The binder covered a surface of Stage III sporulation protein E from Strongyloidea where nonpolar side chains from strands, loops and a helix lay among charged residues. It was a 63-residue minibinder that laid two helices against this surface. The structures and binding effects described here, however plausible, were computed and not measured.

Target sequence: AITIPKDNRLQKIEFKACFCEDEENQCPVEFVKNGPLGDLIREIRRVLKIMNTDKVYGYFRRDGDEEKNLDLSPKLIQTPVDKIGITKDTLILVDITGIVNSKLSAKKSVPLAPPTGKK

Starting binder sequence: NLAGYSRREMRMMEYSMQLELINREIQRLRAMPGPPSPEREARIARLIRLFMRTFKLRAAEMQ

Modelled complex:
Amino acid sequence: AITIPKDNRLQKIEFKACFCEDEENQCPVEFVKNGPLGDLIREIRRVLKIMNTDKVYGYFRRDGDEEKNLDLSPKLIQTPVDKIGITKDTLILVDITGIVNSKLSAKKSVPLAPPTGKK
Amino acid sequence: NLAGYSRREMRMMEYSMQLELINREIQRLRAMPGPPSPEREARIARLIRLFMRTFKLRAAEMQ
């Protein structure tokens, strides 16, 4: 794999993506650091062979020990991926069976625990 | 052929149909009322494995 692009204008990061149900089979994904998040999602779907007709129940990110929803709201979908903190150590998890429940979604935003003192 | 689909394309469409049906059954079982049961959970787990295996077969047909 090429670790440094020949042309610095096309700086890329390589990170991993997998299905939530198949985390042992992580696929490398290369993407331009200043590319928008929406295009990254398209690339992840291509690498994982997710067709347009497939239902995706959610996208999640794991950075070290932190897991949370990957925010795809309109305000972020045009944001460059490096500005949302995606790095070579990030794992993107895709839920295609709907089995991953509120537990992954609830790391921050679902009230499985009392929402006390939330800032 | 009649619709202009190759044998590979027809096979991928068949896999896609299978994936949709498996997922519908998973969701139906998860939505059933009543207390959780080990039998239902075991059936769901088997369907998830079948789903992922079928997904990988379709992915292999793509390349």
């Amino acid at each position: 794999a090429i670790t440094i692009p020949k042309d610095n204008r096309l700086q890329k990061i390589e990170f991993k993506a997998c299905f939530c149900e198949d985390e042992e089979n992580q696929c490398p994904v290369e993407f331009v650091k200043n590319g928008p998040l929406g295009d990254l999602i398209r690339e992840i779907r291509r690498v994982l062979k997710i067709m347009n007709t497939d239902k995706v129940y959610g996208y999640f990110r794991r950075d070290g020990d932190e897991e949370k929803n990957l925010d795809l709201s309109p305000k972020l979908i045009q944001t460059p991926v490096d500005k949302i903190g995606i790095t070579k150590d990030t794992l993107i998890l895709v839920d295609i069976t709907g089995i991953v429940n509120s537990k992954l979604s609830a790391k921050k935003s679902v009230p499985l625990a009392p929402p006390t003192g939330k800032k | 052929n009649l619709a202009g689909y190759s044998r590979r394309e027809m096979r991928m469409m068949e896999y896609s149909m299978q994936l949709e049906l498996i997922n519908r059954e998973i969701q139906r079982l998860r939505a059933m009322p009543g207390p959780p049961s080990p039998e239902r959970e075991a059936r769901i787990a088997r369907l998830i494995r079948l789903f992922m295996r079928t997904f990988k077969l379709r992915a292999a047909e793509m390349q």

Replacements were made only in the binder, and each design was built from the running best and compared with it.

## Design 1

Arg7 to Glu, Glu20 to Tyr and Arg30 to Leu altered the first helix. Only Arg30 had steady contacts, hydrogen-bonding to the backbone of target Gly98 and resting on Ile99. Together, the replacements were predicted to strongly disfavor complex formation. No reliable complex emerged. Leucine offers no side-chain hydrogen bond, which may have contributed.

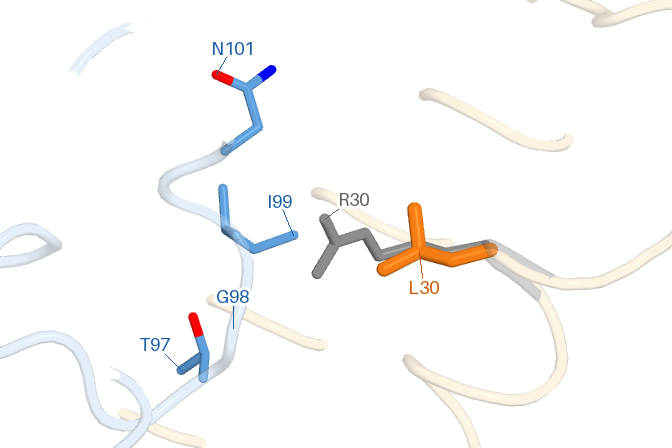
Arg30 to Leu on the earlier pose, near target Gly98 and Ile99, with the old side chain gray, the new one orange and target residues blue. Dashes in these pictures mark polar contacts in a single prediction; the text counts only contacts that most of the models share.

## Design 2

Arg30 to Glu was combined with Phe51 to His and Arg58 to Lys in the second helix. Arg30 had touched target Gly98 and Ile99, while Phe51 lay on target Ile96 and Thr97. Arg58 leaned on target Met51 and formed a salt bridge with Asp54. The variant was predicted to bind much worse, and its placement was uncertain. Histidine is probably too polar to replace a phenyl ring against isoleucine.

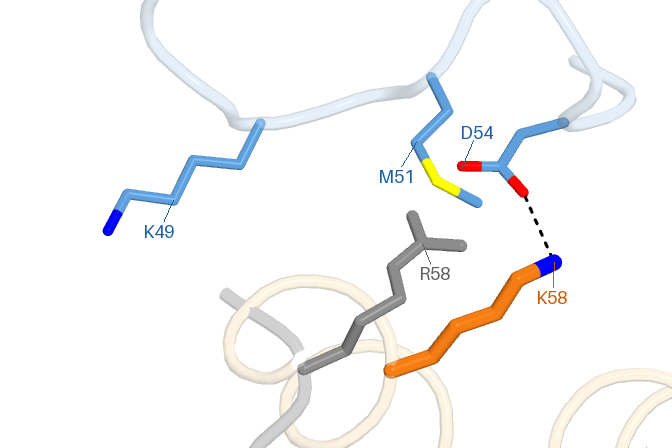
Arg58 to Lys, with target Lys49, Met51 and Asp54.

## Design 3

Gln27 to Asn shortened a residue that touched target Tyr57 and hydrogen-bonded to the Thr97 backbone. Phe55 to Ile removed a ring seated among target Phe19, Lys49, Ile50 and Ile96. This variant was modelled as a far weaker binder, with no dependable pose. Isoleucine, though nonpolar, may not fill the ring's space.

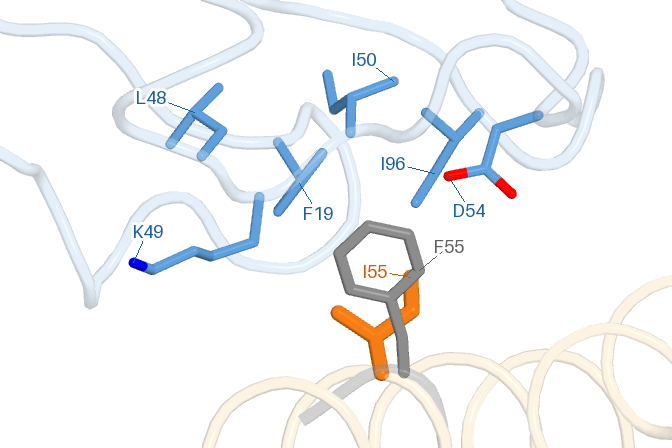
Phe55 to Ile on the earlier pose, near target Phe19, Ile50 and Ile96.

## Design 4

Lys56 to Leu replaced the salt-bridge partner of target Asp22, and Met62 to Phe a residue lying on target Lys49 and Met51. The pair was expected to make binding much looser, and the model could not place the binder confidently. The lost charge or the more rigid ring could have been responsible.

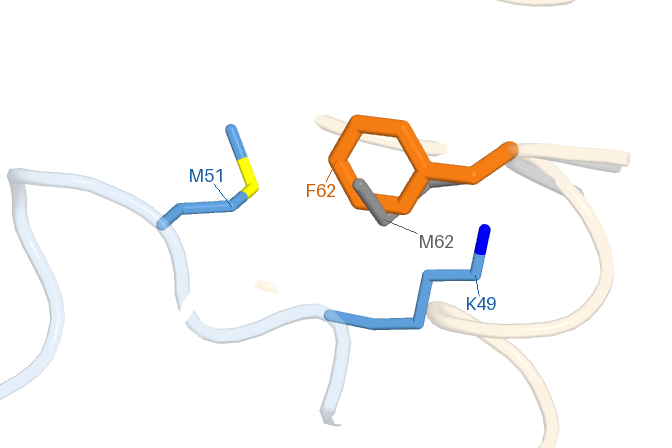
Met62 to Phe on the earlier pose, beside target Lys49 and Met51.

## Design 5

This design combined Ile26 to Tyr, Lys56 to Tyr and Arg58 to Asn. The old residues had contacted target Ile99, Asp22, and Met51 with Asp54, respectively. Applied to the running best, the set heavily disfavored predicted binding and left the pose unresolved. Removing the positive partners of both aspartates was a plausible cause.

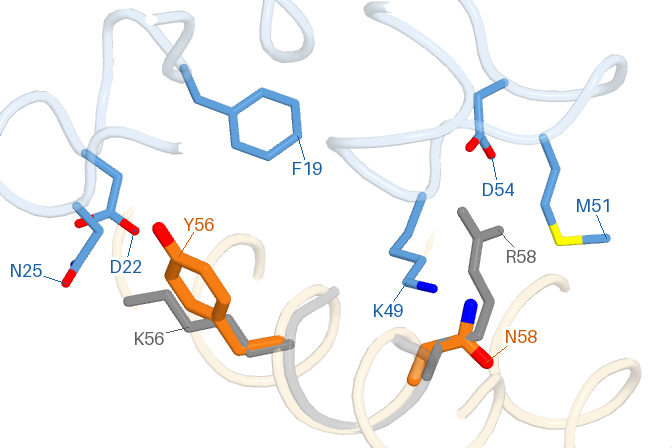
Arg58 to Asn and Lys56 to Tyr on the earlier pose, near target Asp22 and Asp54.

## Design 6

Asn23 to Leu accompanied Arg58 to Leu. Asn23 had hydrogen-bonded to target Tyr57 and the Ile96 backbone, and Arg58 had paired with target Asp54. The changes sharply decreased computed affinity, and no trustworthy complex formed. Leucine could sustain none of these polar interactions, which likely mattered.

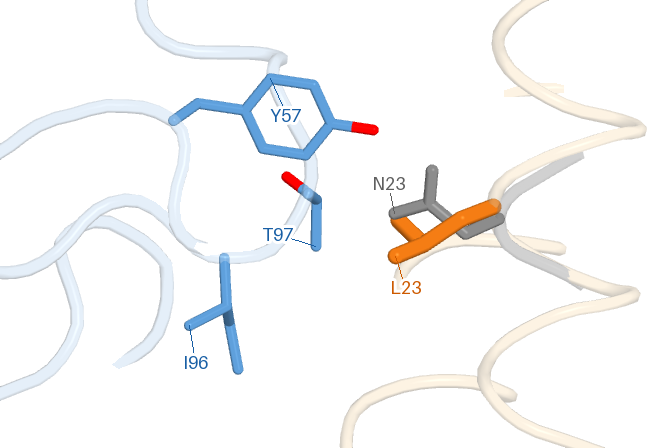
Asn23 to Leu on the earlier pose, near target Tyr57 and Ile96.

## Design 7

Ile48 to Ser shrank a residue packed against target Glu21 and Ile99, while Arg58 to Glu reversed the charge facing target Asp54. Complex formation was predicted to be strongly disfavored, with no settled pose. Serine offers little nonpolar surface, and glutamate would probably repel the aspartate.

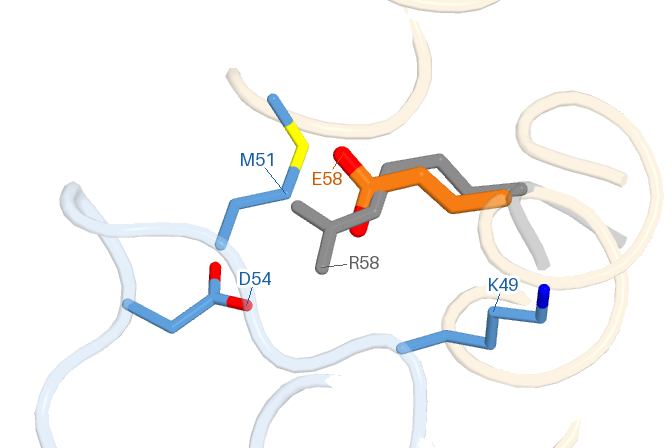
Arg58 to Glu on the earlier pose, near target Met51 and Asp54.

## Design 8

Phe55 to Ala, Met62 to Gln and Gln63 to Glu altered the C-terminal end. Phe55 had filled the patch around target Phe19, Met62 had rested on target Lys49 and Met51, and Gln63 had grazed that lysine. The variant bound far worse in the model, which found no convincing placement. Alanine would presumably leave the patch largely uncovered.

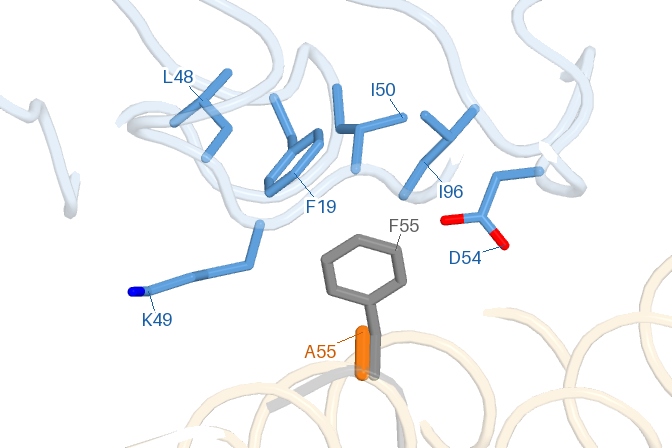
Phe55 to Ala on the earlier pose, near target Phe19, Ile50 and Ile96.

## Design 9

Ile48 to His, Lys56 to Asn and Ala59 to Ile all lay in the second helix. The original residues had met target Glu21 and Ile99, Asp22, and Lys49, respectively. The result was a much weaker predicted binder of uncertain orientation. Added polarity, a lost salt bridge or crowding against the target lysine could each explain this.

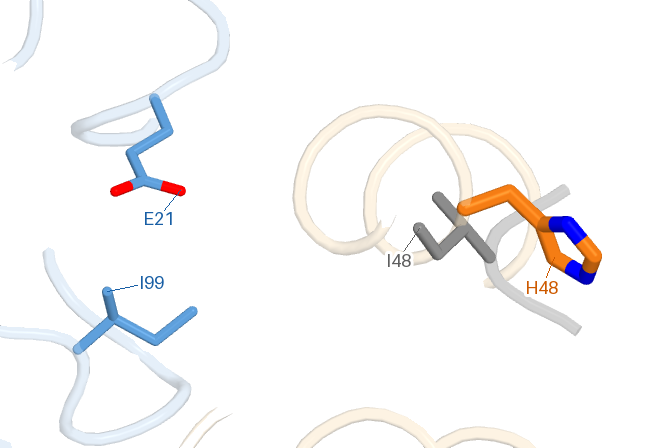
Ile48 to His, with target Glu21 and Ile99.

## Design 10

Met12 to Ile changed a first-helix residue that only brushed target Met51. Phe51 to Ile and Phe55 to Glu removed the rings flanking target Ile96. The binder was expected to become far looser, and no reliable pose remained. Stripping the aromatic cover and placing a charge on a nonpolar patch was probably costly.

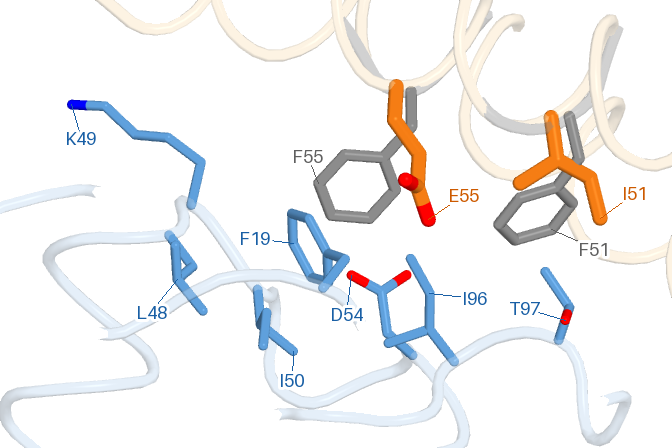
Phe55 to Glu and Phe51 to Ile on the earlier pose, near target Phe19, Ile96 and Thr97.

## Design 11

Asn23 to Thr, Lys56 to Tyr and Arg58 to Trp replaced the polar partners of target Tyr57 and the Ile96 backbone, Asp22, and Asp54, respectively. Applied together, they greatly disfavored modelled binding, leaving the complex ill-defined. Neutral rings cannot form salt bridges, and threonine may be too short to substitute for the amide.

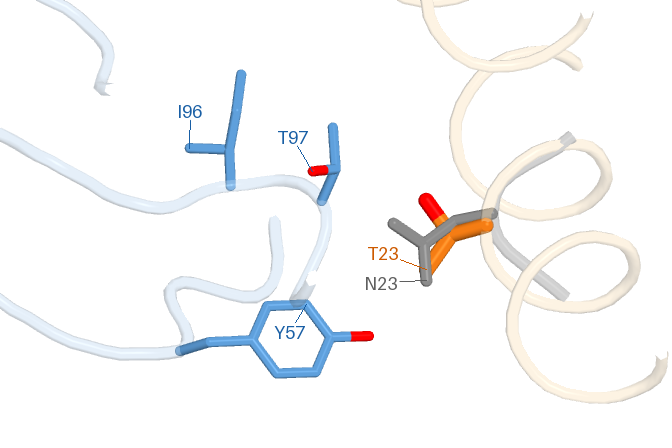
Asn23 to Thr on the earlier pose, near target Tyr57 and Ile96.

## Design 12

Phe55 to Leu and Arg58 to Asn changed the residues facing the target's Phe19 patch and Asp54. Predicted affinity fell steeply, and the pose was again unreliable. Like isoleucine, leucine may have been an inadequate stand-in for the ring, although the lost salt bridge could also account for the result.

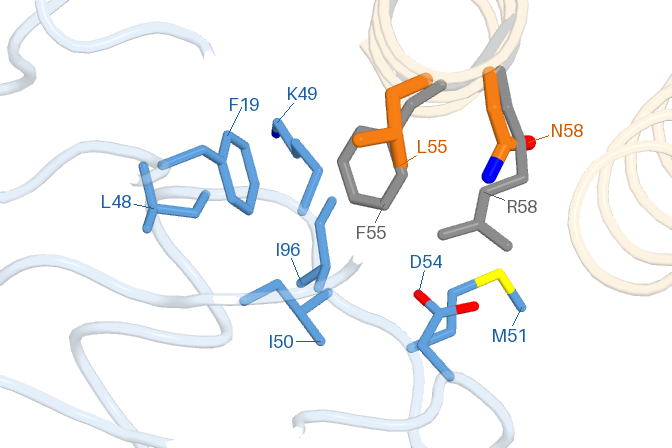
Phe55 to Leu and Arg58 to Asn on the earlier pose, near target Phe19, Ile96 and Asp54.

## Design 13

Met12 to Ile was paired with Arg30 to Tyr. Met12 had skimmed target Met51, and Arg30 had engaged target Gly98 and Ile99. The pair was predicted to disfavor complex formation. Ile12 settled against target Met51, while Tyr30 kept the Ile99 contact without the backbone hydrogen bond. A rigid ring may suit position 30 poorly, but these contacts did not clearly explain the decline.

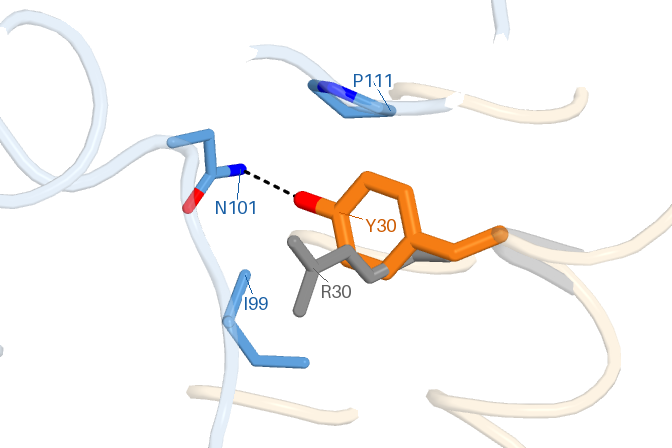
Arg30 to Tyr, with the old binder laid onto the new pose, near target Ile99, Asn101 and Pro111.

## Design 14

Met12 to Ile, Asn23 to Asp and Arg30 to Leu altered the first helix where it approached target Met51, Tyr57 and Ile96, and Gly98 and Ile99, respectively. The variant was predicted to bind much worse and could not be placed with confidence. Unlike asparagine, aspartate cannot donate a hydrogen bond to a backbone carbonyl, a possible contributor.

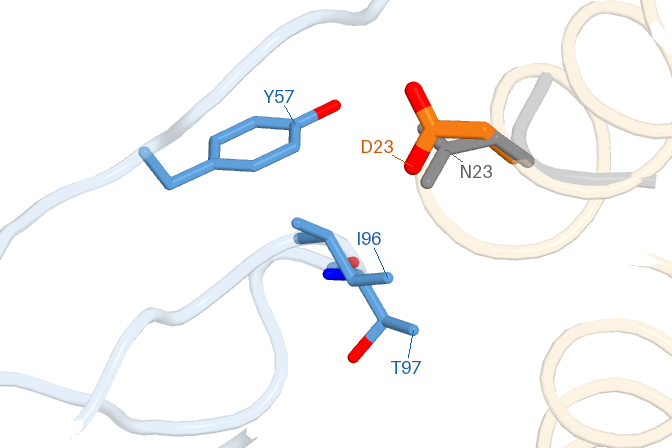
Asn23 to Asp on the earlier pose, near target Tyr57 and Ile96.

## Design 15

Arg30 to Ser shortened the partner of target Gly98 and Ile99, and Ile44 to Glu charged a second-helix residue that had scarcely reached that isoleucine. This variant was a stronger predicted binder and became the running best, carrying both replacements forward. Ser30 and Glu44 both rested on target Ile99, and Glu44 formed a salt bridge with target Lys103. The new charge pair may have outweighed losing the Gly98 hydrogen bond and binder Met52's contact with target Ile96, though neither replacement was tested alone.

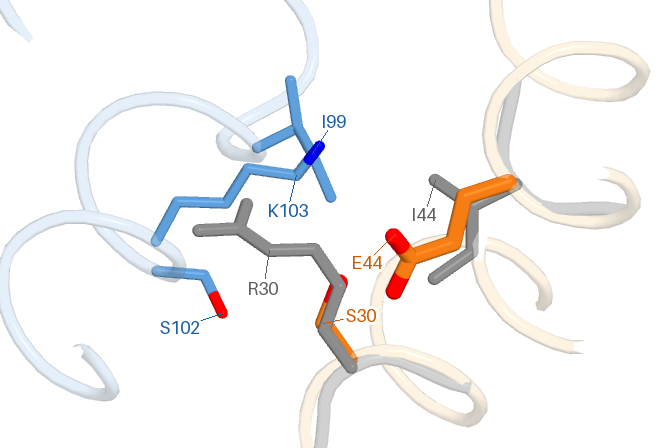
Arg30 to Ser and Ile44 to Glu, with the old binder laid onto the new pose, near target Ile99, Ser102 and Lys103.

## Design 16

Ser16 to Val changed a first-helix residue just within reach of target Met51, and Phe51 to Trp enlarged the ring on target Ile96 and Thr97. The pair made modelled binding far looser. Val16 met target Met51 and Thr53, Trp51 kept the old ring's partners, and Arg58 gained a hydrogen bond to the target Lys49 backbone. However, binder Phe55 lost target Ile96, and Met52 moved from target Glu21 to Asp22. The larger ring may have disturbed its neighbors' packing.

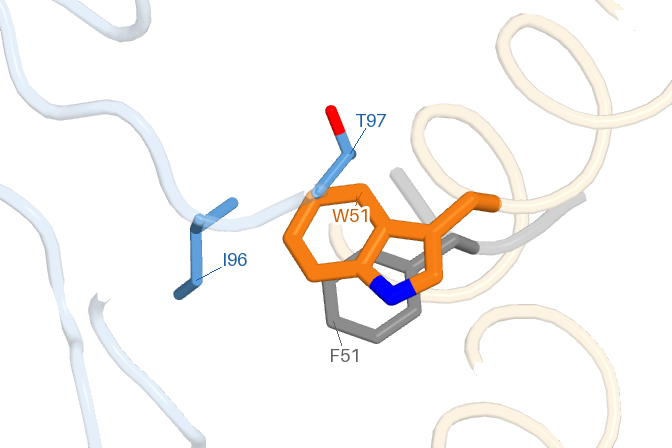
Phe51 to Trp, with target Ile96 and Thr97.

## Design 17

Arg24 to Met, Gln27 to Asp and Ile48 to Val were introduced together. Arg24 had no lasting contact, Gln27 had touched target Tyr57 and the Thr97 backbone, and Ile48 had lain on target Glu21 and Ile99. Applied to the running best, they favored predicted binding, and all were retained.

Asp27 gave up the Thr97 backbone bond but formed a salt bridge with target Lys55 and hydrogen-bonded to Tyr57, which binder Asn23 no longer did. Val48 added target Thr97 to its partners, while Met24 made no steady contact. Binder Arg58 gained a hydrogen bond to the target Lys49 backbone, and Met62 left target Met51. Charge complementarity and a snugger valine were plausible, but unseparated, reasons for the gain.

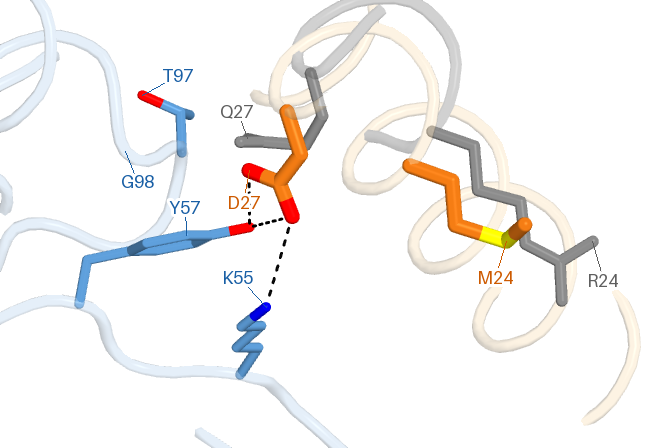
Gln27 to Asp and Arg24 to Met, with target Lys55, Tyr57 and Thr97.

## Design 18

Ser30 to Leu replaced a residue that now hydrogen-bonded to target Ser102. Glu39 to Ala and Leu57 to Lys changed second-helix residues without steady target contacts. The changes greatly decreased predicted affinity. The binder shifted, and none of the new side chains engaged the target steadily. Exchanging a small hydroxyl for nonpolar bulk may have unseated it, though the other replacements could have affected its fold.

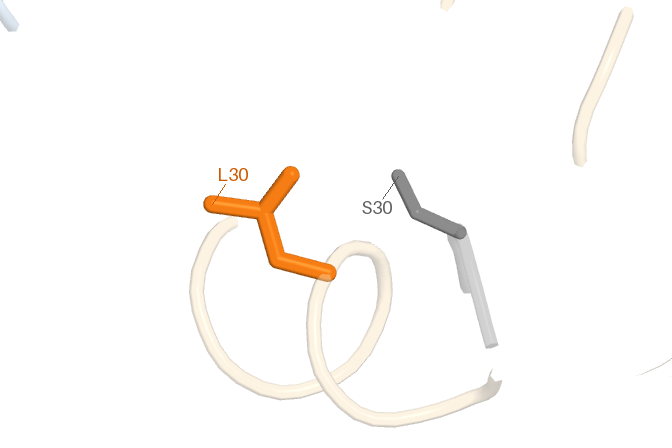
Ser30 to Leu, with the old binder laid onto the new pose and no target residue close enough to draw.

## The resulting binder

Design 17 was the best overall, with a confidently modelled interface and far better predicted binding than the start. It carried Arg24 to Met, Gln27 to Asp, Arg30 to Ser, Ile44 to Glu and Ile48 to Val.

Final binder sequence: NLAGYSRREMRMMEYSMQLELINMEIDRLSAMPGPPSPEREAREARLVRLFMRTFKLRAAEMQ

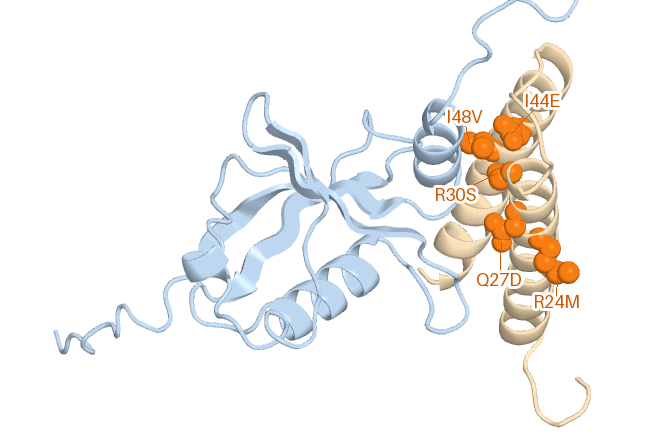
The whole final complex, with the target pale blue, the binder pale orange and side chains differing from the start as orange spheres.

Because replacements always came in groups, preferences at single positions remained inferences. The predictions favored a nonpolar core, with binder Phe51 and Phe55 around target Ile96, Met52 on target Phe19, and compact Ile26 and Val48 against target Thr97 and Ile99. Binder Ala59 and Met62 covered target Lys49.

Around this core, they favored matched charges: binder Lys56 with target Asp22, Arg58 with target Asp54, and Asp27 with target Lys55 and Tyr57. They also favored the Asn23 amide at the target Ile96 backbone and a small, polar Ser30 beside target Ser102. Binder Glu44 remained on target Ile99, although its Lys103 salt bridge was not evident in the final model.

The predictions argued against shrinking or charging Phe55, resizing Phe51, replacing Asn23, Lys56 or Arg58, putting polar residues at position 48, and placing leucine or tyrosine at position 30.